# Recognition of a Bacterial Pleckstrin Homology Domain by an Antibody Fv

The target was a pleckstrin homology domain-containing protein from Bacillales, possibly a single domain of it. Every structure and every change in binding described here was computed by a structure prediction model; none was measured.

Target sequence: MKWIAEMPYYKVGREIIGNEQITVIDERFIHLYADKITTRYHEFLIRELFDISYRHLGSTEGFLYLHTKHGIFSFSIKTDPTGFIKVVRAAINKKHEQH

Starting antibody, heavy and light variable domains: VH: QVQLVQSGAEVKKPGSSVKVSCKASGGTFSYHTIGWVRQAPGQGLEWVGSVLPLFGTANYARKFQGRVTITADKSSNIAYMELTSLRFEDTAVYYCARDIPGDGQNLNVPYVDGMDVWGQGTTVTVSS VL: QSALTQPPSASGSPGQSVTISCTGTYNDIGKYNDVSWYQQHAGKVPKLMIFEVDKRASGVPDRFSGSKSGNTASLTVSGLQAEDEADYYCSSTTGNRTTLVFGGGTKLTVL

Modelled complex:
Amino acid sequence: MKWIAEMPYYKVGREIIGNEQITVIDERFIHLYADKITTRYHEFLIRELFDISYRHLGSTEGFLYLHTKHGIFSFSIKTDPTGFIKVVRAAINKKHEQH
Amino acid sequence: QVQLVQSGAEVKKPGSSVKVSCKASGGTFSYHTIGWVRQAPGQGLEWVGSVLPLFGTANYARKFQGRVTITADKSSNIAYMELTSLRFEDTAVYYCARDIPGDGQNLNVPYVDGMDVWGQGTTVTVSS
Amino acid sequence: QSALTQPPSASGSPGQSVTISCTGTYNDIGKYNDVSWYQQHAGKVPKLMIFEVDKRASGVPDRFSGSKSGNTASLTVSGLQAEDEADYYCSSTTGNRTTLVFGGGTKLTVL
Repeated sequence: MKWIAEMPYYKVGREIIGNEQITVIDERFIHLYADKITTRYHEFLIRELFDISYRHLGSTEGFLYLHTKHGIFSFSIKTDPTGFIKVVRAAINKKHEQH
Repeated sequence: QVQLVQSGAEVKKPGSSVKVSCKASGGTFSYHTIGWVRQAPGQGLEWVGSVLPLFGTANYARKFQGRVTITADKSSNIAYMELTSLRFEDTAVYYCARDIPGDGQNLNVPYVDGMDVWGQGTTVTVSS
Repeated sequence: QSALTQPPSASGSPGQSVTISCTGTYNDIGKYNDVSWYQQHAGKVPKLMIFEVDKRASGVPDRFSGSKSGNTASLTVSGLQAEDEADYYCSSTTGNRTTLVFGGGTKLTVL
């Protein structure tokens, strides 16, 4: 199956709190499909997804949050998620318009 | 280099409570999940629970539900584990540990699965 | 208490390989790739050796390796050395990554 959009995330991102910086260990991907989002360990149905948001830690580092009926899931990112967020929000809105 | 420094050994009577602290030194744990793991003498490792300091959410092993409270003060970089109604079998070394973040942490039900920085341990002895 | 089953002991001679098993259910081991292995020398704190089934933690020699088949994870120590003598614990999430469980531990003796 071909994904519509992709967002890289990392097992350990760069974190700047006080004097600590943690290096990137492993790159992974969030993939958007028509009816779901997949990550390394989770599959999130779009119909169960409420929103997607982002928190900055630095210029491009931060956490991406998936707001689901099962909780809020965080993913460490190093690149600007704005484009990915827009596409995911459009998919959420489209799915919620369908009965 | 981050280190987790725990409070000192405690000797407690049955039925009392203990509160163990865990402070990050040389860094912070605000974006990490902090797990608490105990080890009774001559026994294996046992997960007690976890806290995500940024959101103040905690998650407890079923065995400890109702007796344990795990909290954090993100401004001071200190996590706490309080265990009440102490029993002789609660005698153990209690460790705090910090996860490797970034892979789909559930902010409402935090857990740890790869703990790469450990505190030195706090010995809690329950005796009459 | 322990949801994961490890042999209570294992042994090998210097230079040999030893494999330590860690068995659970599908929900304990098979479903996700989040098994970790910890080494604990007597009187010391646990040290993360392997995470996510087969990834070595920083500074861990490549003679330590991890794998998984079905509901059994394995830690293999090749080129066994005296300093490898320690207790080894596996861990994994269960309950759809809501709960952490440990194995009972394996005492590795270097003969």

Residues are numbered sequentially along each chain, not by an antibody scheme.

In the starting model, the heavy chain's CDR-H3 lay along the target. Gly104, Gln105 and Leu107 paired backbone to backbone with target Ser74 and Ile72, and Leu107 also packed on target Tyr65. Heavy Asp103 formed a salt bridge with target Arg28 and a hydrogen bond to target Tyr9. Heavy Tyr31, in CDR-H1, rested on target Leu57 and Phe63. The light chain gathered around target Tyr41, while its Glu52 and Lys55 engaged charged target residues.

## 1. Heavy p.Tyr31His + light p.Phe51Gln

Binding after p.Tyr31His + p.Phe51Gln was predicted to be stronger. Heavy Tyr31 had packed on target Leu57 and Phe63; His31 kept only Phe63. Light residue 51, in the framework, made only faint contact with target Lys11 before and after. Light Ser58 gained a hydrogen bond to the backbone of target Ile16, which may have helped, but the two mutations were not separated. Both were carried into the parent sequence.

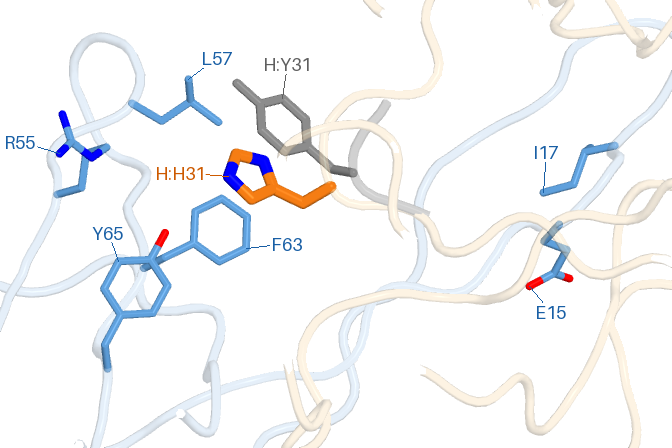
Heavy p.Tyr31His near target Phe63, Leu57 and Tyr65, with the old side chain gray, the new one orange and target residues blue. Only one of the repeated predictions is pictured each time, with dashes for its possible hydrogen bonds; a bond that most other predictions lack is treated as absent in the text.

## 2. Heavy p.His31Asn + heavy p.Asp103Glu

Were the binder to carry p.His31Asn + p.Asp103Glu, its affinity for the target was predicted to fall. Asn31 still packed on target Phe63. In CDR-H3, Glu103 kept the salt bridge with target Arg28 but lost the hydrogen bond to target Tyr9, and neighbouring Gly104 lost its backbone pairing with target Ser74. The longer acidic side chain possibly fitted this site less well. The parent sequence was unchanged.

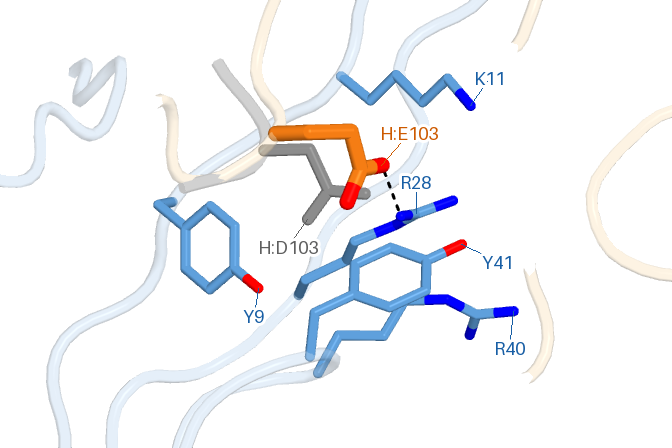
Heavy p.Asp103Glu beside target Tyr9, Arg28 and Tyr41.

## 3. Heavy p.Asp103Glu + heavy p.Leu107Ser

With p.Asp103Glu + p.Leu107Ser swapped in, the binder was predicted to end up far weaker. This time Glu103 kept both the Tyr9 hydrogen bond and the Arg28 salt bridge. Ser107 retained the backbone pairing with target Ile72 but no longer packed on target Tyr65 or Ser74. Losing a large hydrophobic side chain there probably mattered, though the mutations came together. The parent sequence stood.

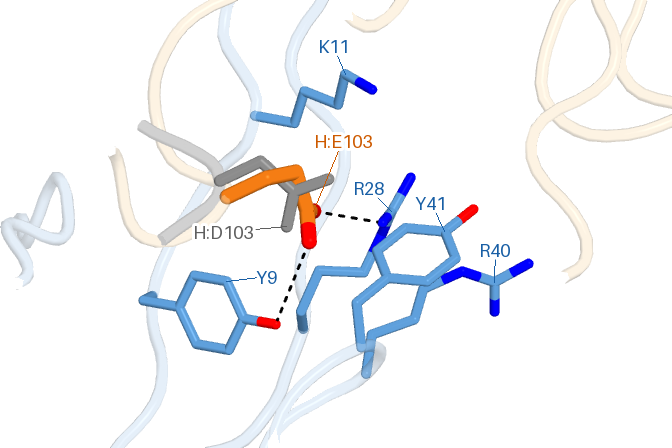
Heavy p.Asp103Glu beside target Tyr9, Arg28 and Tyr41.

## 4. Light p.Lys55Ile + light p.Arg97Gly

When it came to p.Lys55Ile + p.Arg97Gly, predicted binding stayed about where it was. In the parent sequence, Lys55 of CDR-L2 lay near the like-charged target Arg40, so removing its charge may have cost little. Arg97 of CDR-L3 had packed on target Tyr41 and His42; Gly97 made no steady contact. Heavy Asp113 exchanged its salt bridge with target Lys11 for a hydrogen bond to target Tyr41. Neither mutation was kept.

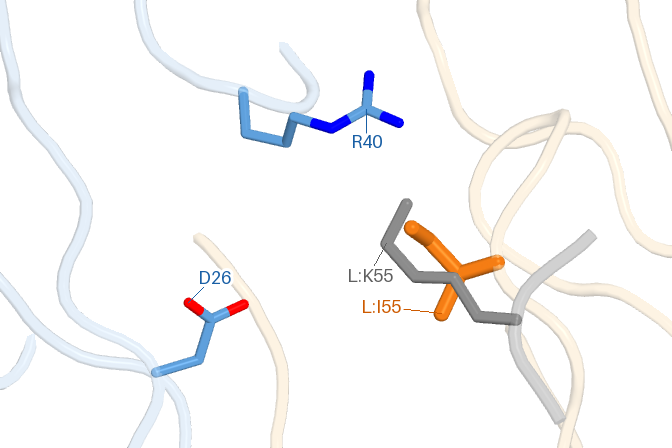
Light p.Lys55Ile near target Arg40 and Asp26.

## 5. Heavy p.Ile100Trp + heavy p.Gly104Met

Binding after p.Ile100Trp + p.Gly104Met was predicted to be far weaker. Trp100, in CDR-H3, packed on target Val12, Gly13 and Arg14, where Ile100 had covered Lys11, Val12 and Gly13. Met104 packed on target His42 and three phenylalanines, but the backbone pairing of Gly104 with target Ser74 was gone. That loss may have outweighed the added hydrophobic contact. The parent sequence stayed as it was.

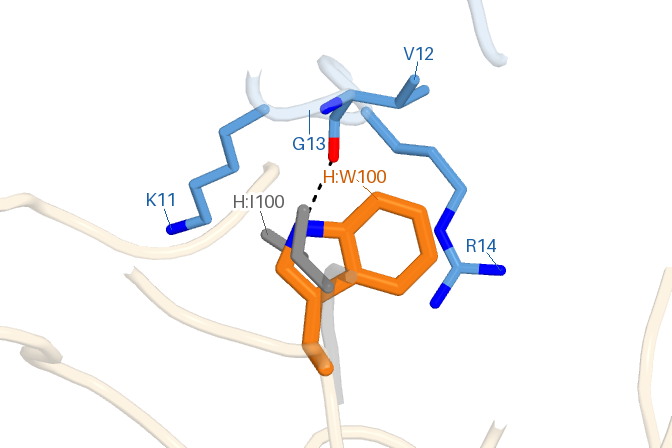
Heavy p.Ile100Trp against target Val12, Gly13 and Arg14.

## 6. Heavy p.Pro101Phe + heavy p.Asn106Asp

Were the binder to carry p.Pro101Phe + p.Asn106Asp, its affinity for the target was predicted to fall far. Pro101 had made only light contact; Phe101 packed on target Phe63. Asn106 had bonded to the backbone of target His70 while packing on Phe73, and Asp106 kept only the packing. Replacing a neutral amide with an acid probably suited that spot poorly, but the pair leaves the blame shared. Neither mutation was adopted.

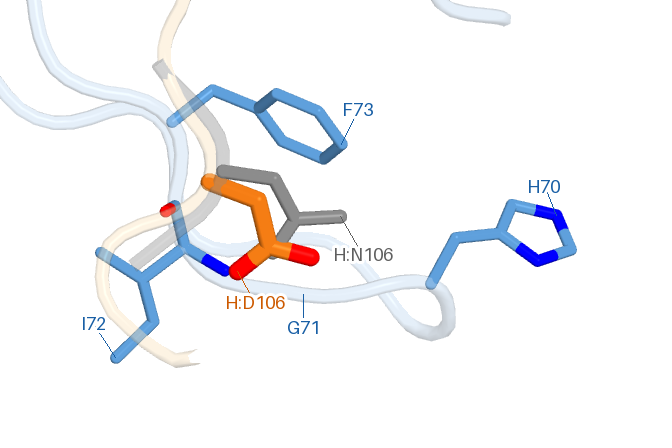
Heavy p.Asn106Asp near target His70 and Phe73.

## 7. Heavy p.Pro101Ala + heavy p.Gly104Pro

With p.Pro101Ala + p.Gly104Pro swapped in, the binder was predicted to end up far weaker. The model could not place either new residue reliably, so its contacts offer no firm explanation. Gly104 had paired through its backbone with target Ser74; proline lacks the backbone N–H that glycine has, which may have disfavored that pairing. The parent sequence was retained.

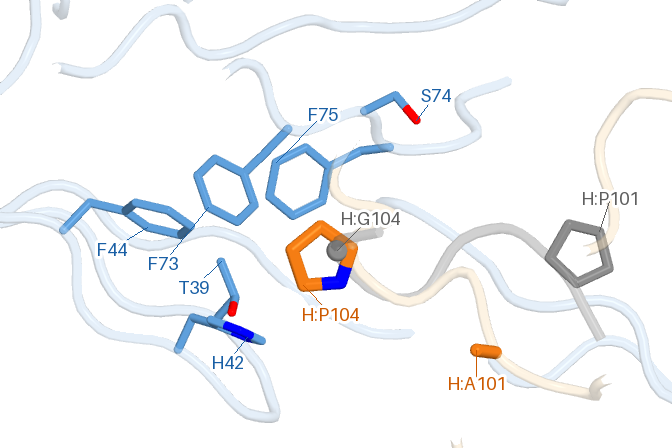
Heavy p.Gly104Pro and p.Pro101Ala near target Ser74, His42 and Phe75.

## 8. Heavy p.Leu107Asn + light p.Ser58Gln

When it came to p.Leu107Asn + p.Ser58Gln, predicted binding got worse. Asn107 kept the backbone pairing with target Ile72 and gained a hydrogen bond to target Ser74, but lost its packing on target Tyr65. Light Ser58, in CDR-L2, had bonded to the backbone of target Arg14 and Ile16; Gln58 made no steady contact. Either loss could have contributed. The parent sequence did not change.

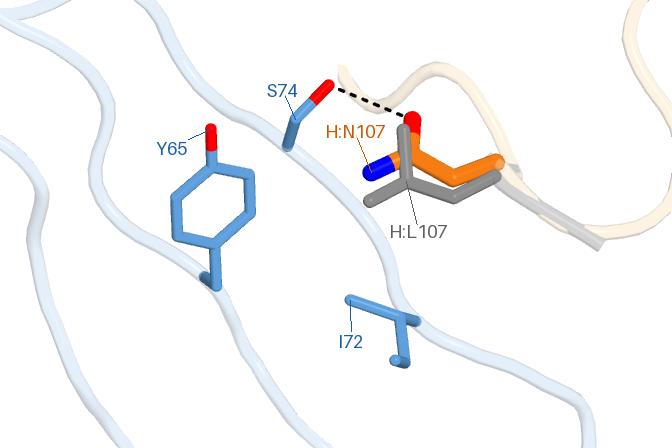
Heavy p.Leu107Asn beside target Tyr65, Ile72 and Ser74.

## 9. Heavy p.Asp103Trp + heavy p.Gly104Val

Binding after p.Asp103Trp + p.Gly104Val was predicted to be far weaker. Neither replacement had a trustworthy modelled position. Asp103 had supplied a negative charge to target Arg28, which tryptophan cannot do, so a lost salt bridge is a plausible part of the cause. The parent sequence kept Asp103 and Gly104.

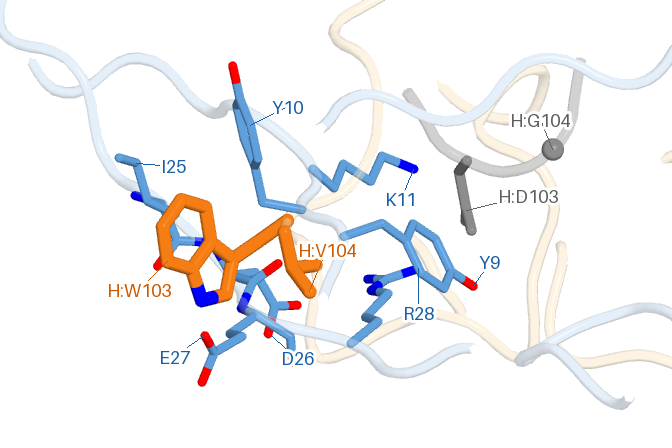
Heavy p.Asp103Trp and p.Gly104Val laid onto the earlier design's pose, near target Tyr9 and Arg28.

## 10. Heavy p.Gly104Asn + heavy p.Asp113Gln

Were the binder to carry p.Gly104Asn + p.Asp113Gln, its affinity for the target was predicted to fall far. Asp113, also in CDR-H3, had formed a salt bridge with target Lys11; neutral glutamine could not replace that charge pairing. Gly104 had paired with target Ser74. With both new residues uncertainly placed, the model does not show which change mattered more. Neither was carried forward.

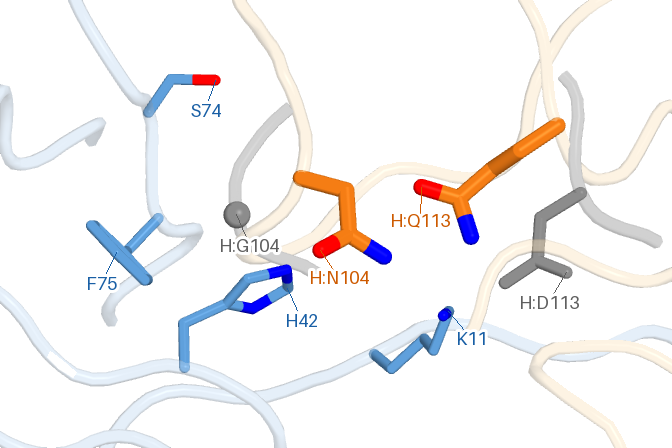
Heavy p.Gly104Asn and p.Asp113Gln near target Lys11, His42 and Ser74.

## 11. Heavy p.Ile100Trp + light p.Tyr32Ile

With p.Ile100Trp + p.Tyr32Ile swapped in, the binder was predicted to end up far stronger. Trp100 again packed on target Val12, Gly13 and Arg14, and its broad aromatic surface may have helped. Ile32, in CDR-L1, still packed on target Tyr41. Heavy Pro101 gained a backbone hydrogen bond to target Lys11, while Asp113 lost its salt bridge there. Trp100 had fared badly beside Met104, so its partner appears to matter. Both mutations entered the parent sequence.

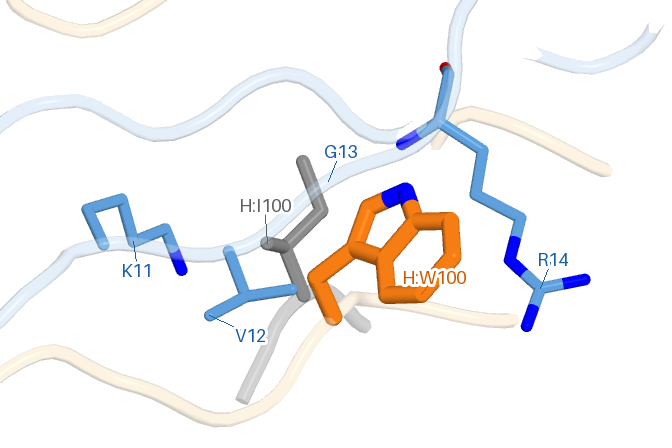
Heavy p.Ile100Trp against target Val12, Gly13 and Arg14.

## 12. Heavy p.Gly104Asp + heavy p.Leu107Trp

When it came to p.Gly104Asp + p.Leu107Trp, predicted binding got far worse. Asp104 kept the pairing with target Ser74 and added hydrogen bonds to target Tyr9, Thr39 and His42. Trp107 reproduced every listed contact of Leu107. Asp103, however, lost its hydrogen bond to Tyr9, and Pro101 lost its bond to Lys11. These losses hardly account for so large a drop. The parent sequence remained in place.

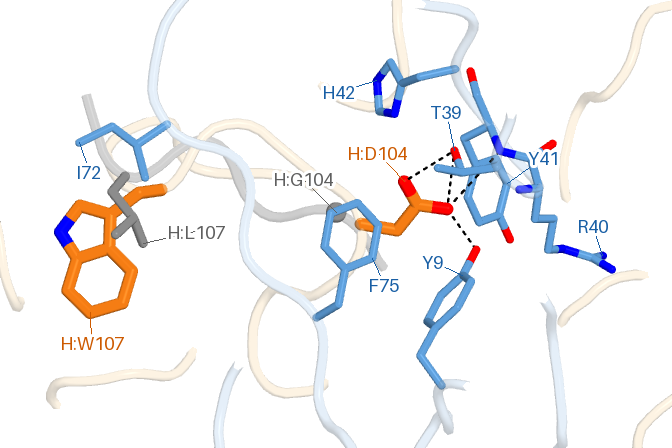
Heavy p.Gly104Asp and p.Leu107Trp near target Tyr9, His42 and Ile72.

## 13. Heavy p.Gly104Thr + heavy p.Leu107Lys

Binding after p.Gly104Thr + p.Leu107Lys was predicted to be far weaker. Leu107 had packed on target Tyr65, Ile72 and Ser74, a setting where a charged lysine was probably less suitable than a hydrophobic side chain. Neither new residue was placed reliably, however, and the mutations were not separated. The parent sequence was unaltered.

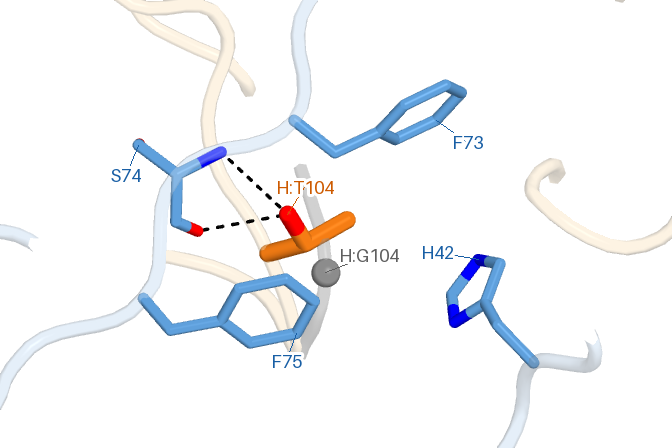
Heavy p.Gly104Thr near target Ser74, His42 and Phe75.

## 14. Light p.Ser58Asn + light p.Arg97Ser

Were the binder to carry p.Ser58Asn + p.Arg97Ser, its affinity for the target was predicted to fall far. Asn58 kept the packing on target Glu15 and gained contact with Ile16, including a hydrogen bond to its backbone. Ser97 lost Arg97's packing on target Tyr41 and His42, perhaps because it was too short. Heavy Pro101 also lost its bond to Lys11. Both light-chain residues stayed as they were.

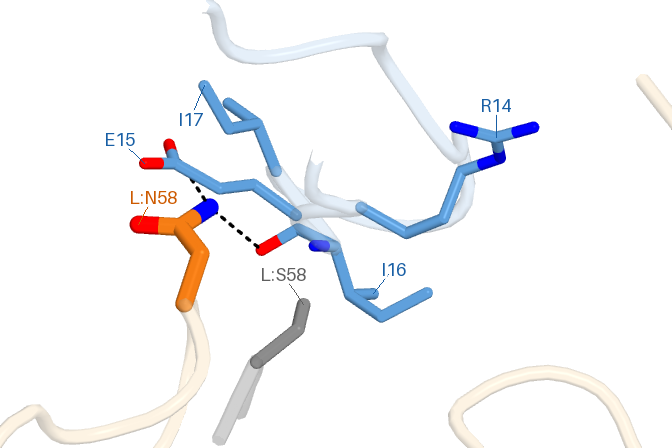
Light p.Ser58Asn beside target Glu15 and Ile16.

## 15. Light p.Asp34Asn + light p.Glu52Asp

With p.Asp34Asn + p.Glu52Asp swapped in, the binder was predicted to end up far weaker. Asn34, in CDR-L1, made little of the contact with target Tyr41 that Asp34 had made. Asp52, in CDR-L2, kept the salt bridge with target Arg28 but lost Glu52's hydrogen bond to and packing on Tyr41, plausibly because its side chain is shorter. Neither mutation was retained.

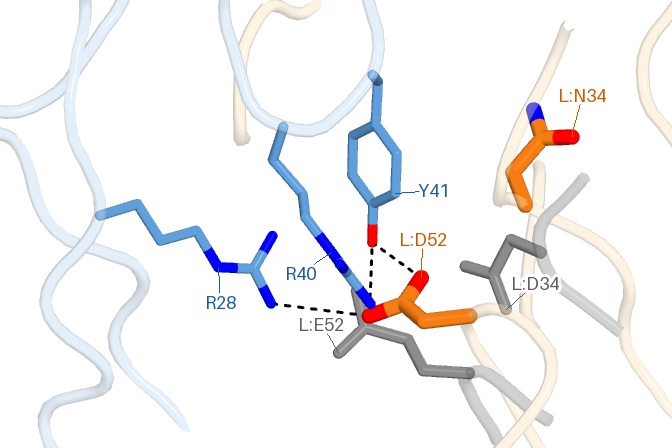
Light p.Glu52Asp and p.Asp34Asn near target Arg28 and Tyr41.

## The Final Design

The best design was the mutant from trial 11, carrying heavy p.Tyr31His and p.Ile100Trp with light p.Tyr32Ile and p.Phe51Gln. Its binding was predicted to be far stronger than that of the starting antibody.

Final antibody, heavy and light variable domains: VH: QVQLVQSGAEVKKPGSSVKVSCKASGGTFSHHTIGWVRQAPGQGLEWVGSVLPLFGTANYARKFQGRVTITADKSSNIAYMELTSLRFEDTAVYYCARDWPGDGQNLNVPYVDGMDVWGQGTTVTVSS VL: QSALTQPPSASGSPGQSVTISCTGTYNDIGKINDVSWYQQHAGKVPKLMIQEVDKRASGVPDRFSGSKSGNTASLTVSGLQAEDEADYYCSSTTGNRTTLVFGGGTKLTVL

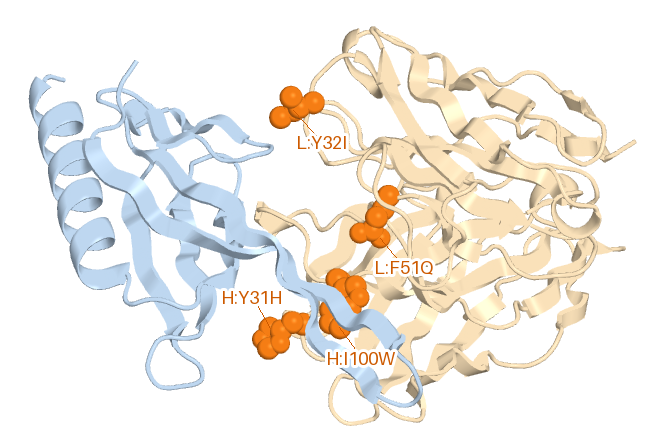
The whole final complex, with the target pale blue, the binder pale orange and the side chains that differ from the start as orange spheres.

## What This Target Wants from a Binder

The predictions favored a CDR-H3 that pairs with target Ile72 and Ser74. Glycine at heavy 104 was the safest choice: all six replacements accompanied large predicted losses, though always beside another mutation. Leucine at heavy 107 was likewise preferred over serine, asparagine, tryptophan and lysine; hydrophobicity alone was not enough.

Heavy 103 favored a short acid facing target Arg28 and Tyr9. Glutamate accompanied losses twice and tryptophan once. Asparagine at heavy 106 and proline at 101 are best kept, with the doubt that they were changed together once.

Tryptophan at heavy 100 suited target Val12, Gly13 and Arg14 when Gly104 was intact and light Ile32 was present. Histidine at heavy 31 packed on target Phe63, but its separate value is unknown.

On the light chain, the predictions favored keeping Asp34 and Glu52 near target Tyr41 and Arg28, and serine at 58. Lys55 seemed less critical. Arg97 is unresolved: glycine was tolerated in one pairing, while serine accompanied a large loss in another.